User: My target is holo-[acyl-carrier-protein] synthase from Thermodesulfobacteriota. What site does my 63-residue minibinder face?

Target: MDLIGIGIDLVYIPRIQRLLNQYGERFLRKIFSEEEIEYSLKRKNTAFHLASSFASKEAFFKAVGGYSPFSFKEIILKRDFEKGTPFLELKGKAEEIFKKRGGKKILLALSHENEYTISIVVILGKLK

Starting binder: MTPDERLLRALSAPFSRLVEGFLDSDDLVADQLLWRGAMRAARRMDRPEARIRRAERRARGER

In silico complex, binder last:
């Protein structure tokens, strides 16, 4: 498989906390799927989990070349039921763009230190 | 409101306007532009050196 694209995003977690505090459900519903909201709200460090989801969405946007007009909600950070391994699920326009660029597989890595979380997205597939 | 809070609010005014525009938008292209602008403003406000300078001013009693 060929490298189709790579994206990385670093997120300052307190910024996500401020957005959550100031805008609440408006912020959540504009950016996150219901699944991501439910997962994050059940955790002690809600802002961290929201920040990680958001970083992954941004990393995907960058990996497909940026400035693509699709909803943040169409890129969903999920966890493997058994191991908790994170992965991305695509819907709608995000999935269409991924396929148009020859995408076949998404590799995702997350890391966290202090007040920052980082996500890297690698898209593998067939160049067209 | 404390002097530090007043300063942060003044620095965040473009951020808040851009975020509110993003939240109210029904246009995916506008969403991307507004959010990108909001995040540029937020990163400026949240840079470590900016946070350090605000902390130093507070320690000296400057507002």
């Amino acid at each position: 498989m060929d490298l189709i694209g790579i994206g990385i995003d670093l997120v300052y977690i307190p910024r996500i906390q401020r957005l959550l505090n100031q805008y609440g459900e408006r912020f959540l519903r504009k950016i996150f799927s219901e699944e991501e909201i439910e997962y994050s709200l059940k955790r002690k460090n809600t802002a961290f989990h929201l920040a990680s989801s958001f970083a992954s969405k941004e990393a995907f946007f960058k990996a497909v070349g940026g400035y693509s007009p699709f909803s943040f909600k169409e890129i969903i950070l999920k966890r493997d039921f058994e191991k908790g391994t994170p992965f991305l699920e695509l819907k709608g326009k995000a999935e269409e763009i991924f396929k148009k660029r020859g995408g076949k597989k998404i590799l995702l890595a997350l890391s966290h230190e202090n007040e920052y979380t980082i996500s890297i997205v690698v898209i593998l597939g067939k160049l067209k | 409101m404390t002097p530090d809070e007043r300063l942060l609010r003044a620095l965040s005014a473009p951020f808040s306007r851009l975020v509110e525009g993003f939240l109210d938008s029904d246009d995916l292209v506008a969403d991307q532009l507004l959010w990108r602008g909001a995040m540029r403003a937020a990163r400026r406000m949240d840079r470590p050196e900016a946070r350090i300078r605000r902390a130093e001013r507070r320690a000296r009693g400057e507002r």

Advisor: The site is mostly helical. It combines basic target residues (Arg15, Arg18, Arg26, Lys30) with nonpolar and aromatic ones (Leu19, Tyr23, Ile31, Phe54, Phe72), plus Tyr12 on a strand and a loop at Pro69 to Ser71. The binder meets it with two helices. All structures and outcomes here are computed, not measured.

User: What does D31Q do?

Advisor: Binder Asp31, on helix 2, forms a salt bridge with target Lys30. The replacement improves predicted binding and becomes the baseline. Gln31 rests against Lys30, whose backbone hydrogen bond partner on the binder shifts from Phe22 to Leu23. A neutral amide may let that lysine settle better beside helix 1.

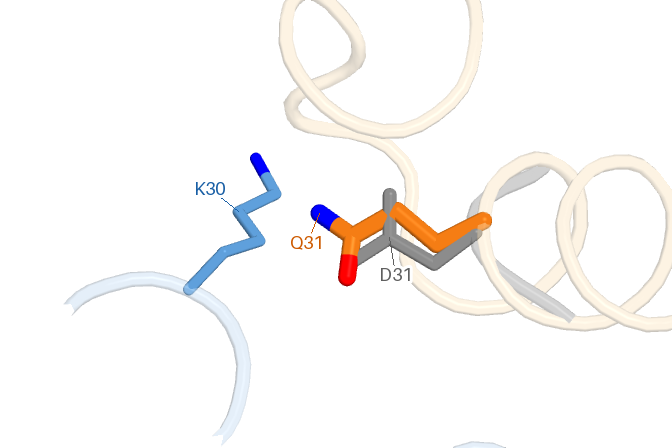
D31Q beside target Lys30, with the old side chain gray, the new one orange and target residues blue. These views use one predicted model apiece and draw its polar contacts as dashes; the discussion ignores those that don't recur across predictions.

User: What about R36Q/D46L?

Advisor: On helix 2, Arg36 grazes target Phe61 and Tyr67, while Asp46 touches target Tyr12 and pairs with Arg15 and Arg18. Predicted binding is essentially unchanged, so the baseline stays. Gln36 skims target Glu58, and Leu46 keeps only Tyr12. A new salt bridge from binder Glu49 to target Arg15 may offset the lost ones.

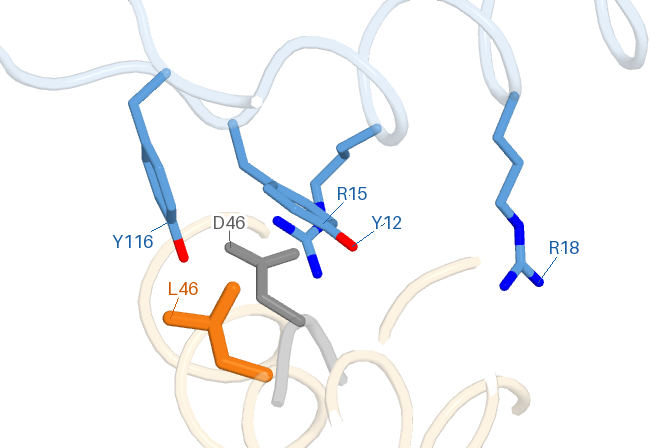
D46L among target Tyr12, Arg15, Arg18 and Tyr116.

User: And D46E?

Advisor: This lengthens the same aspartate, beside target Tyr12, Arg15 and Arg18, while preserving its charge. The design is favored by the calculation, making D31Q/D46E the baseline. Glu46 retains Tyr12 and the Arg15 bridge, and binder Phe15 gains contact with target Arg18. The extra reach probably suits the spacing here.

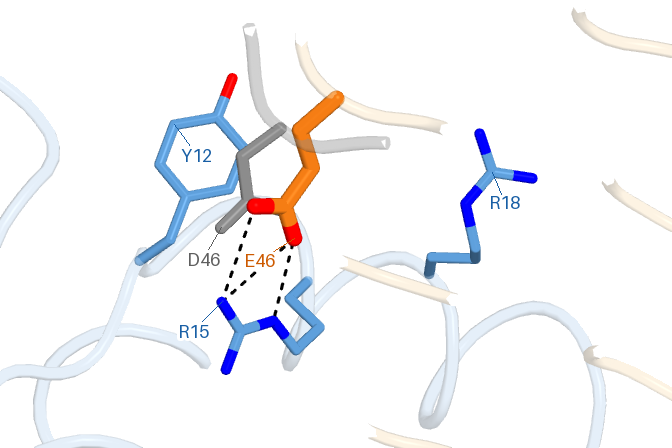
D46E with target Tyr12, Arg15 and Arg18.

User: How does F15R fare?

Advisor: Binder Phe15, on helix 1, lies against target Arg18 and Leu19. This design is expected to be a much weaker binder. The new arginine loses that packing and sits near Arg18, apparently trading a nonpolar contact for charge repulsion.

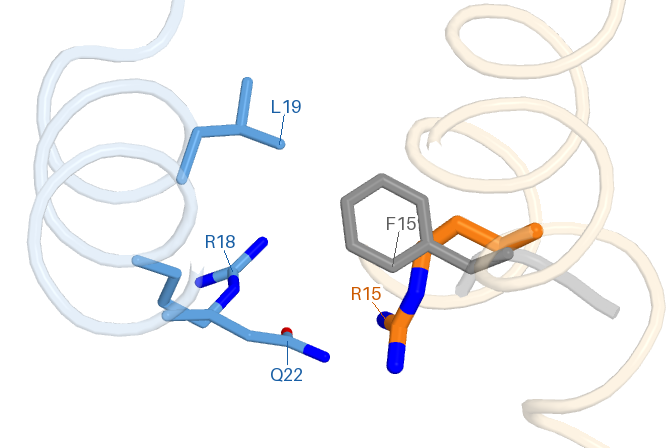
F15R near target Arg18, Leu19 and Gln22.

User: What happens with L23Y/E46F?

Advisor: Leu23, on helix 1, nestles among target Tyr23, Arg26 and Lys30, while binder Glu46 meets target Tyr12 and Arg15. The pair is strongly disfavored by the calculation, and the binder cannot be placed reliably. The rings may be too bulky, though neither can be blamed individually.

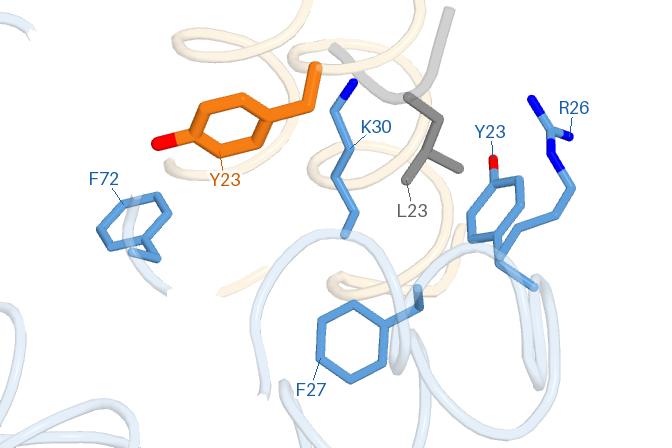
L23Y laid onto the earlier pose, with target Tyr23, Arg26, Phe27 and Lys30.

User: What if Q31D restores the aspartate?

Advisor: Binder Gln31 leans on target Lys30. Predicted binding is sharply reduced. The salt bridge returns, but binder Leu23 loses its backbone hydrogen bond to Lys30, and binder Phe15 and Glu49 lose target Arg18. The surrounding arrangement seems to matter more than this charge pair.

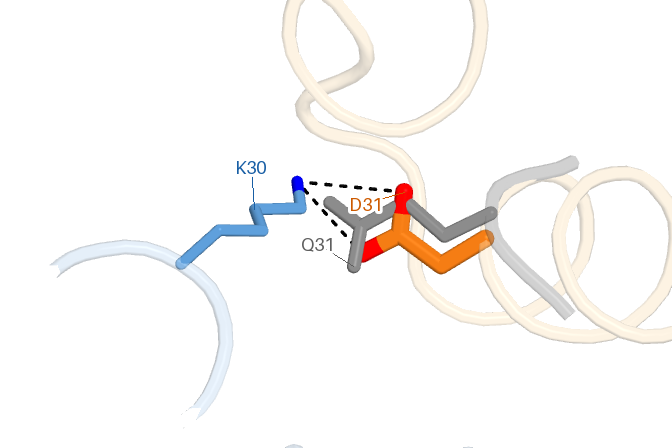
Q31D beside target Lys30.

User: And L23Q?

Advisor: Binder Leu23 supplies nonpolar contact to target Tyr23, Arg26 and Lys30. The design underperforms badly in silico. Gln23 adds a hydrogen bond to the backbone of target Phe27 but stops packing against Lys30. Lysine and arginine have long hydrocarbon stems, which leucine probably covers better than an amide does.

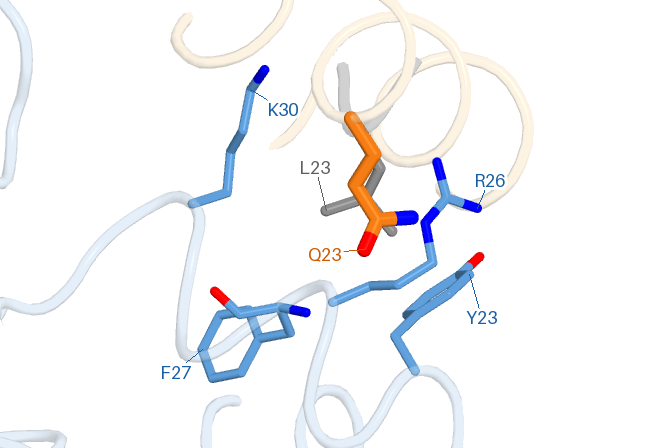
L23Q among target Tyr23, Arg26, Phe27 and Lys30.

User: What does R36Y change?

Advisor: In the current baseline, binder Arg36 forms a salt bridge with target Glu58. Predicted binding is about the same, and arginine stays. Tyr36 only brushes Glu58, suggesting that the bridge contributes little.

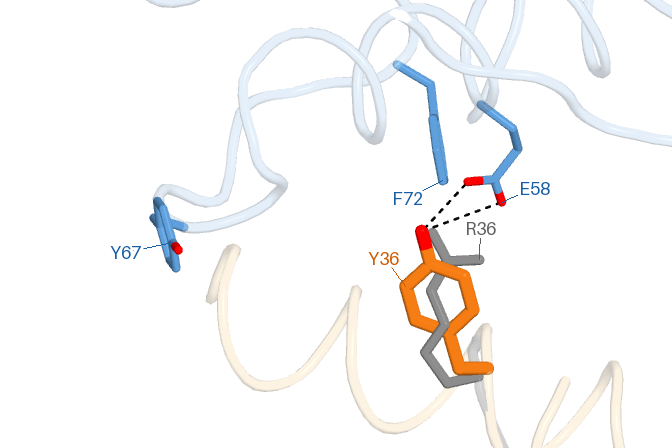
R36Y near target Glu58, Tyr67 and Phe72.

User: How about E20D?

Advisor: Glu20, on helix 1, touches and hydrogen-bonds to target Tyr23. The calculation has no clear preference, so the baseline holds. Asp20 instead pairs with target Arg26, and binder Ser16 gains a hydrogen bond to target Gln22, plausibly an even exchange.

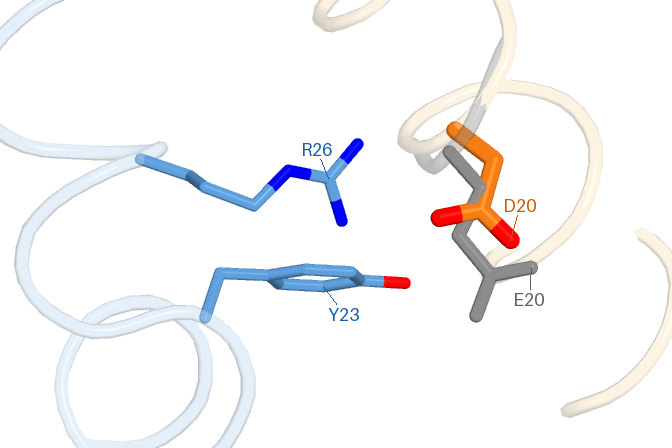
E20D with target Tyr23 and Arg26.

User: And S12D?

Advisor: Ser12, on helix 1, has no consistent target partner. The replacement is expected to reduce affinity. Asp12 forms a salt bridge with target Arg18, while binder Glu49 switches from that arginine to target Arg15. The added acid may simply displace a more useful pairing.

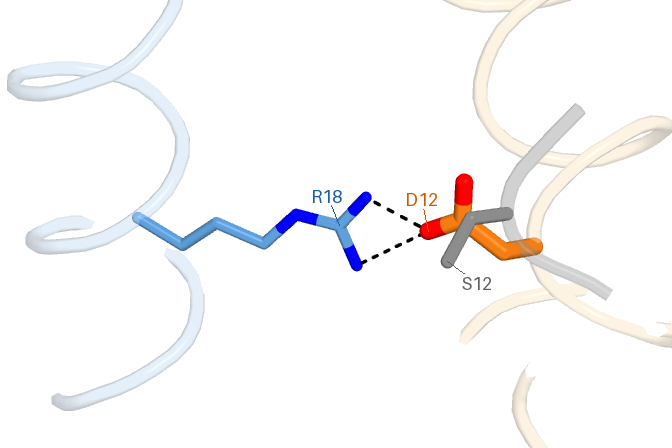
S12D beside target Arg18.

User: What comes of S16E/Q32Y?

Advisor: Ser16, on helix 1, lightly touches target Gln22 and Tyr23. Gln32, on helix 2, skims target Phe61 and Ser68 to Phe70. The design underperforms in silico. Glu16 hydrogen-bonds to Gln22, and Tyr32 meets target Phe61 and Tyr67, but binder Phe15 loses target Arg18 and binder Trp35 loses target Leu19. Together, the replacements may draw the binder away from more valuable packing.

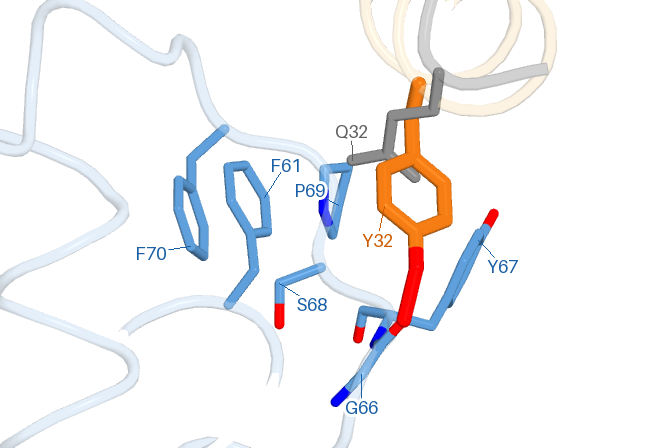
Q32Y near target Phe61, Tyr67, Pro69 and Phe70.

User: What about Q31Y?

Advisor: Binder Gln31 sits against target Lys30. Tyrosine here is heavily disfavored by the calculation. No dependable bound arrangement emerges, so contacts cannot explain the result, although the ring may crowd the lysine.

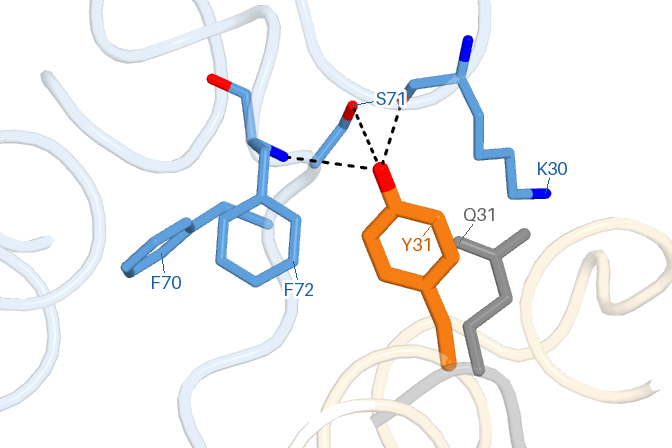
Q31Y with target Lys30, Phe70, Ser71 and Phe72.

User: And E46Y?

Advisor: Binder Glu46 touches target Tyr12 and pairs with target Arg15. Predicted binding is greatly reduced. Tyr46 keeps Tyr12 and hydrogen-bonds to target Tyr116, but the salt bridge disappears, as does binder Phe15's contact with target Arg18. Since leucine is tolerated in R36Q/D46L, aromatic bulk probably matters alongside the lost charge.

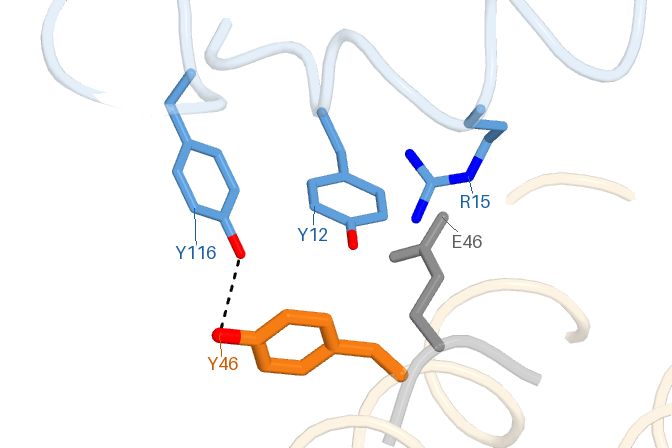
E46Y among target Tyr12, Arg15 and Tyr116.

User: How does V29I/E62G compare?

Advisor: Val29, on helix 2, contacts target Pro69, while Glu62, in the binder's tail, has no regular target contact. The design performs about equally in silico and is not kept. Ile29 just grazes Pro69 and Gly62 remains unengaged, suggesting that both positions are peripheral.

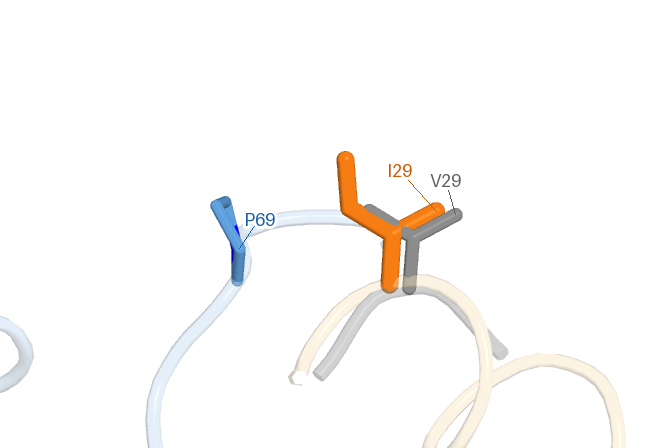
V29I beside target Pro69.

User: What does R43Q do?

Advisor: Arg43, on helix 2, lies near the similarly charged target Arg15. The result is expected to be a weaker binder. Gln43 makes no lasting target contact, and binder Phe15 and Trp35 lose target Arg18 and Leu19, respectively. That lost packing may outweigh any relief from repulsion.

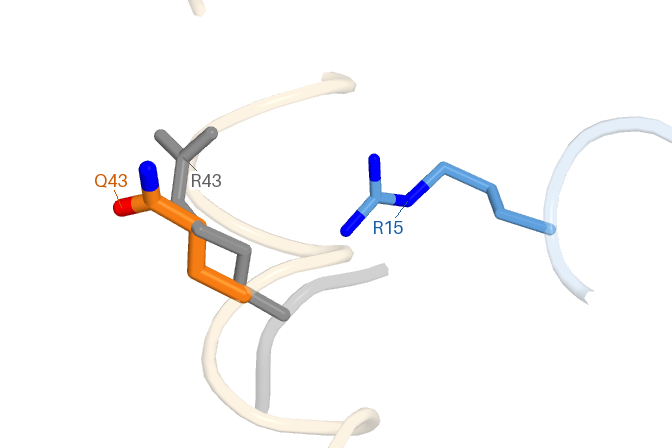
R43Q near target Arg15.

User: And S12D/F15K?

Advisor: Binder Ser12 has no settled partner, while Phe15 covers target Arg18 and Leu19. The pair is expected to reduce affinity substantially, and the binder's placement is uncertain. Lysine may repeat the problem seen with F15R, but S12D is also disfavored alone, so their shares are unclear.

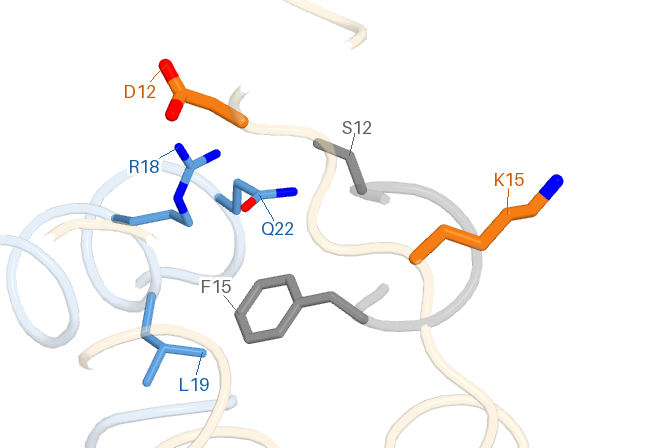
S12D/F15K laid onto the earlier pose, with target Arg18, Leu19 and Gln22.

User: What happens with L8R/L28K?

Advisor: Leu8, on helix 1, makes no persistent target contact. Leu28, on helix 2, rests on target Pro69, Phe70 and Ser71. Predicted binding is reduced. Arg8 stays unengaged, and Lys28 keeps Pro69 and Phe70 but loses Ser71. A charge may suit this largely nonpolar patch poorly, though L8R could also contribute.

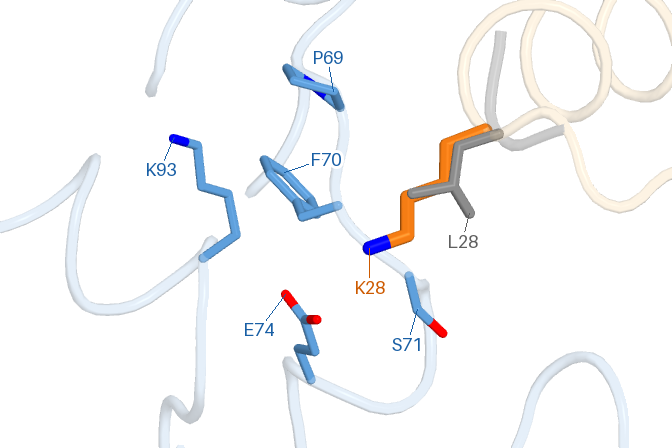
L28K with target Pro69, Phe70, Ser71, Glu74 and Lys93.

User: How about P48V/E56A?

Advisor: Pro48 and Glu56, both on helix 2, lack stable target contacts. The design outperforms the baseline in silico and takes its place. Neither new residue engages the target, though binder Glu46 gains packing against target Arg15 and binder Glu20 loses its hydrogen bond to target Tyr23. These contacts do not clearly explain the gain. Removing a proline and adding helix-friendly alanine may steady the helix, but neither replacement is tested alone.

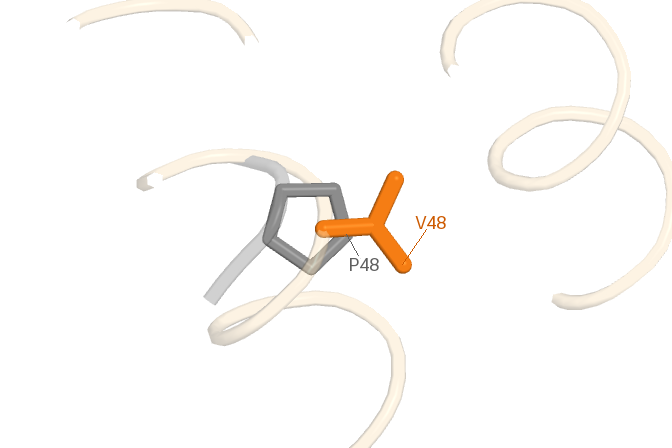
P48V, with no target residue close enough to draw.

User: Which design is best overall?

Advisor: It is D31Q/D46E/P48V/E56A, which has a confidently predicted interface and is expected to be a much stronger binder than the start.

Final binder: MTPDERLLRALSAPFSRLVEGFLDSDDLVAQQLLWRGAMRAARRMERVEARIRRAARRARGER

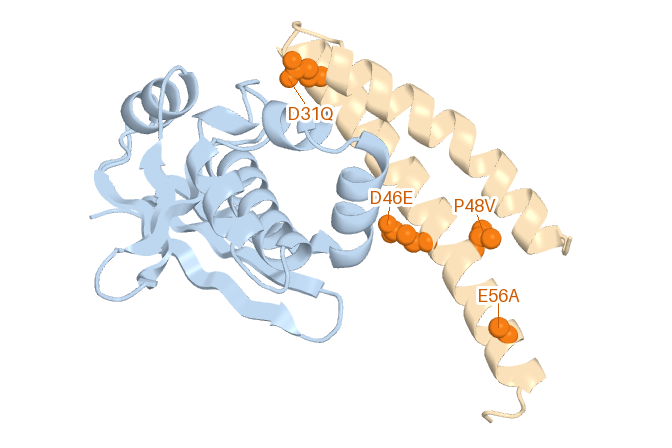
The whole final complex, with the target pale blue, the binder pale orange and side chains that differ from the start as orange spheres.

User: What does this target want from a binder?

Advisor: The predictions favor nonpolar side chains at binder Phe15, against target Arg18 and Leu19, and at binder Leu23, against target Tyr23, Arg26 and Lys30. Binder Leu28 probably serves similarly on the target's Pro69 loop. Binder Val19, Phe22 and Trp35 also line the modelled hydrophobic interface, although no design varies them.

Among the residues tried, the calculation prefers neutral glutamine at binder position 31, beside target Lys30, and glutamate at position 46, beside target Tyr12 and Arg15. It also favors keeping binder Arg43 and adopting Val48 and Ala56 together. Binder positions 20, 29, 36 and 62 tolerate the replacements tried.

The predictions argue against positive charge at binder position 15, glutamine at 23, aspartate at 12 or 31, and aromatic bulk at 31 or 46. Although the site is rich in basic residues, an extra salt bridge or hydrogen bond is often disfavored when existing contacts are lost along with it.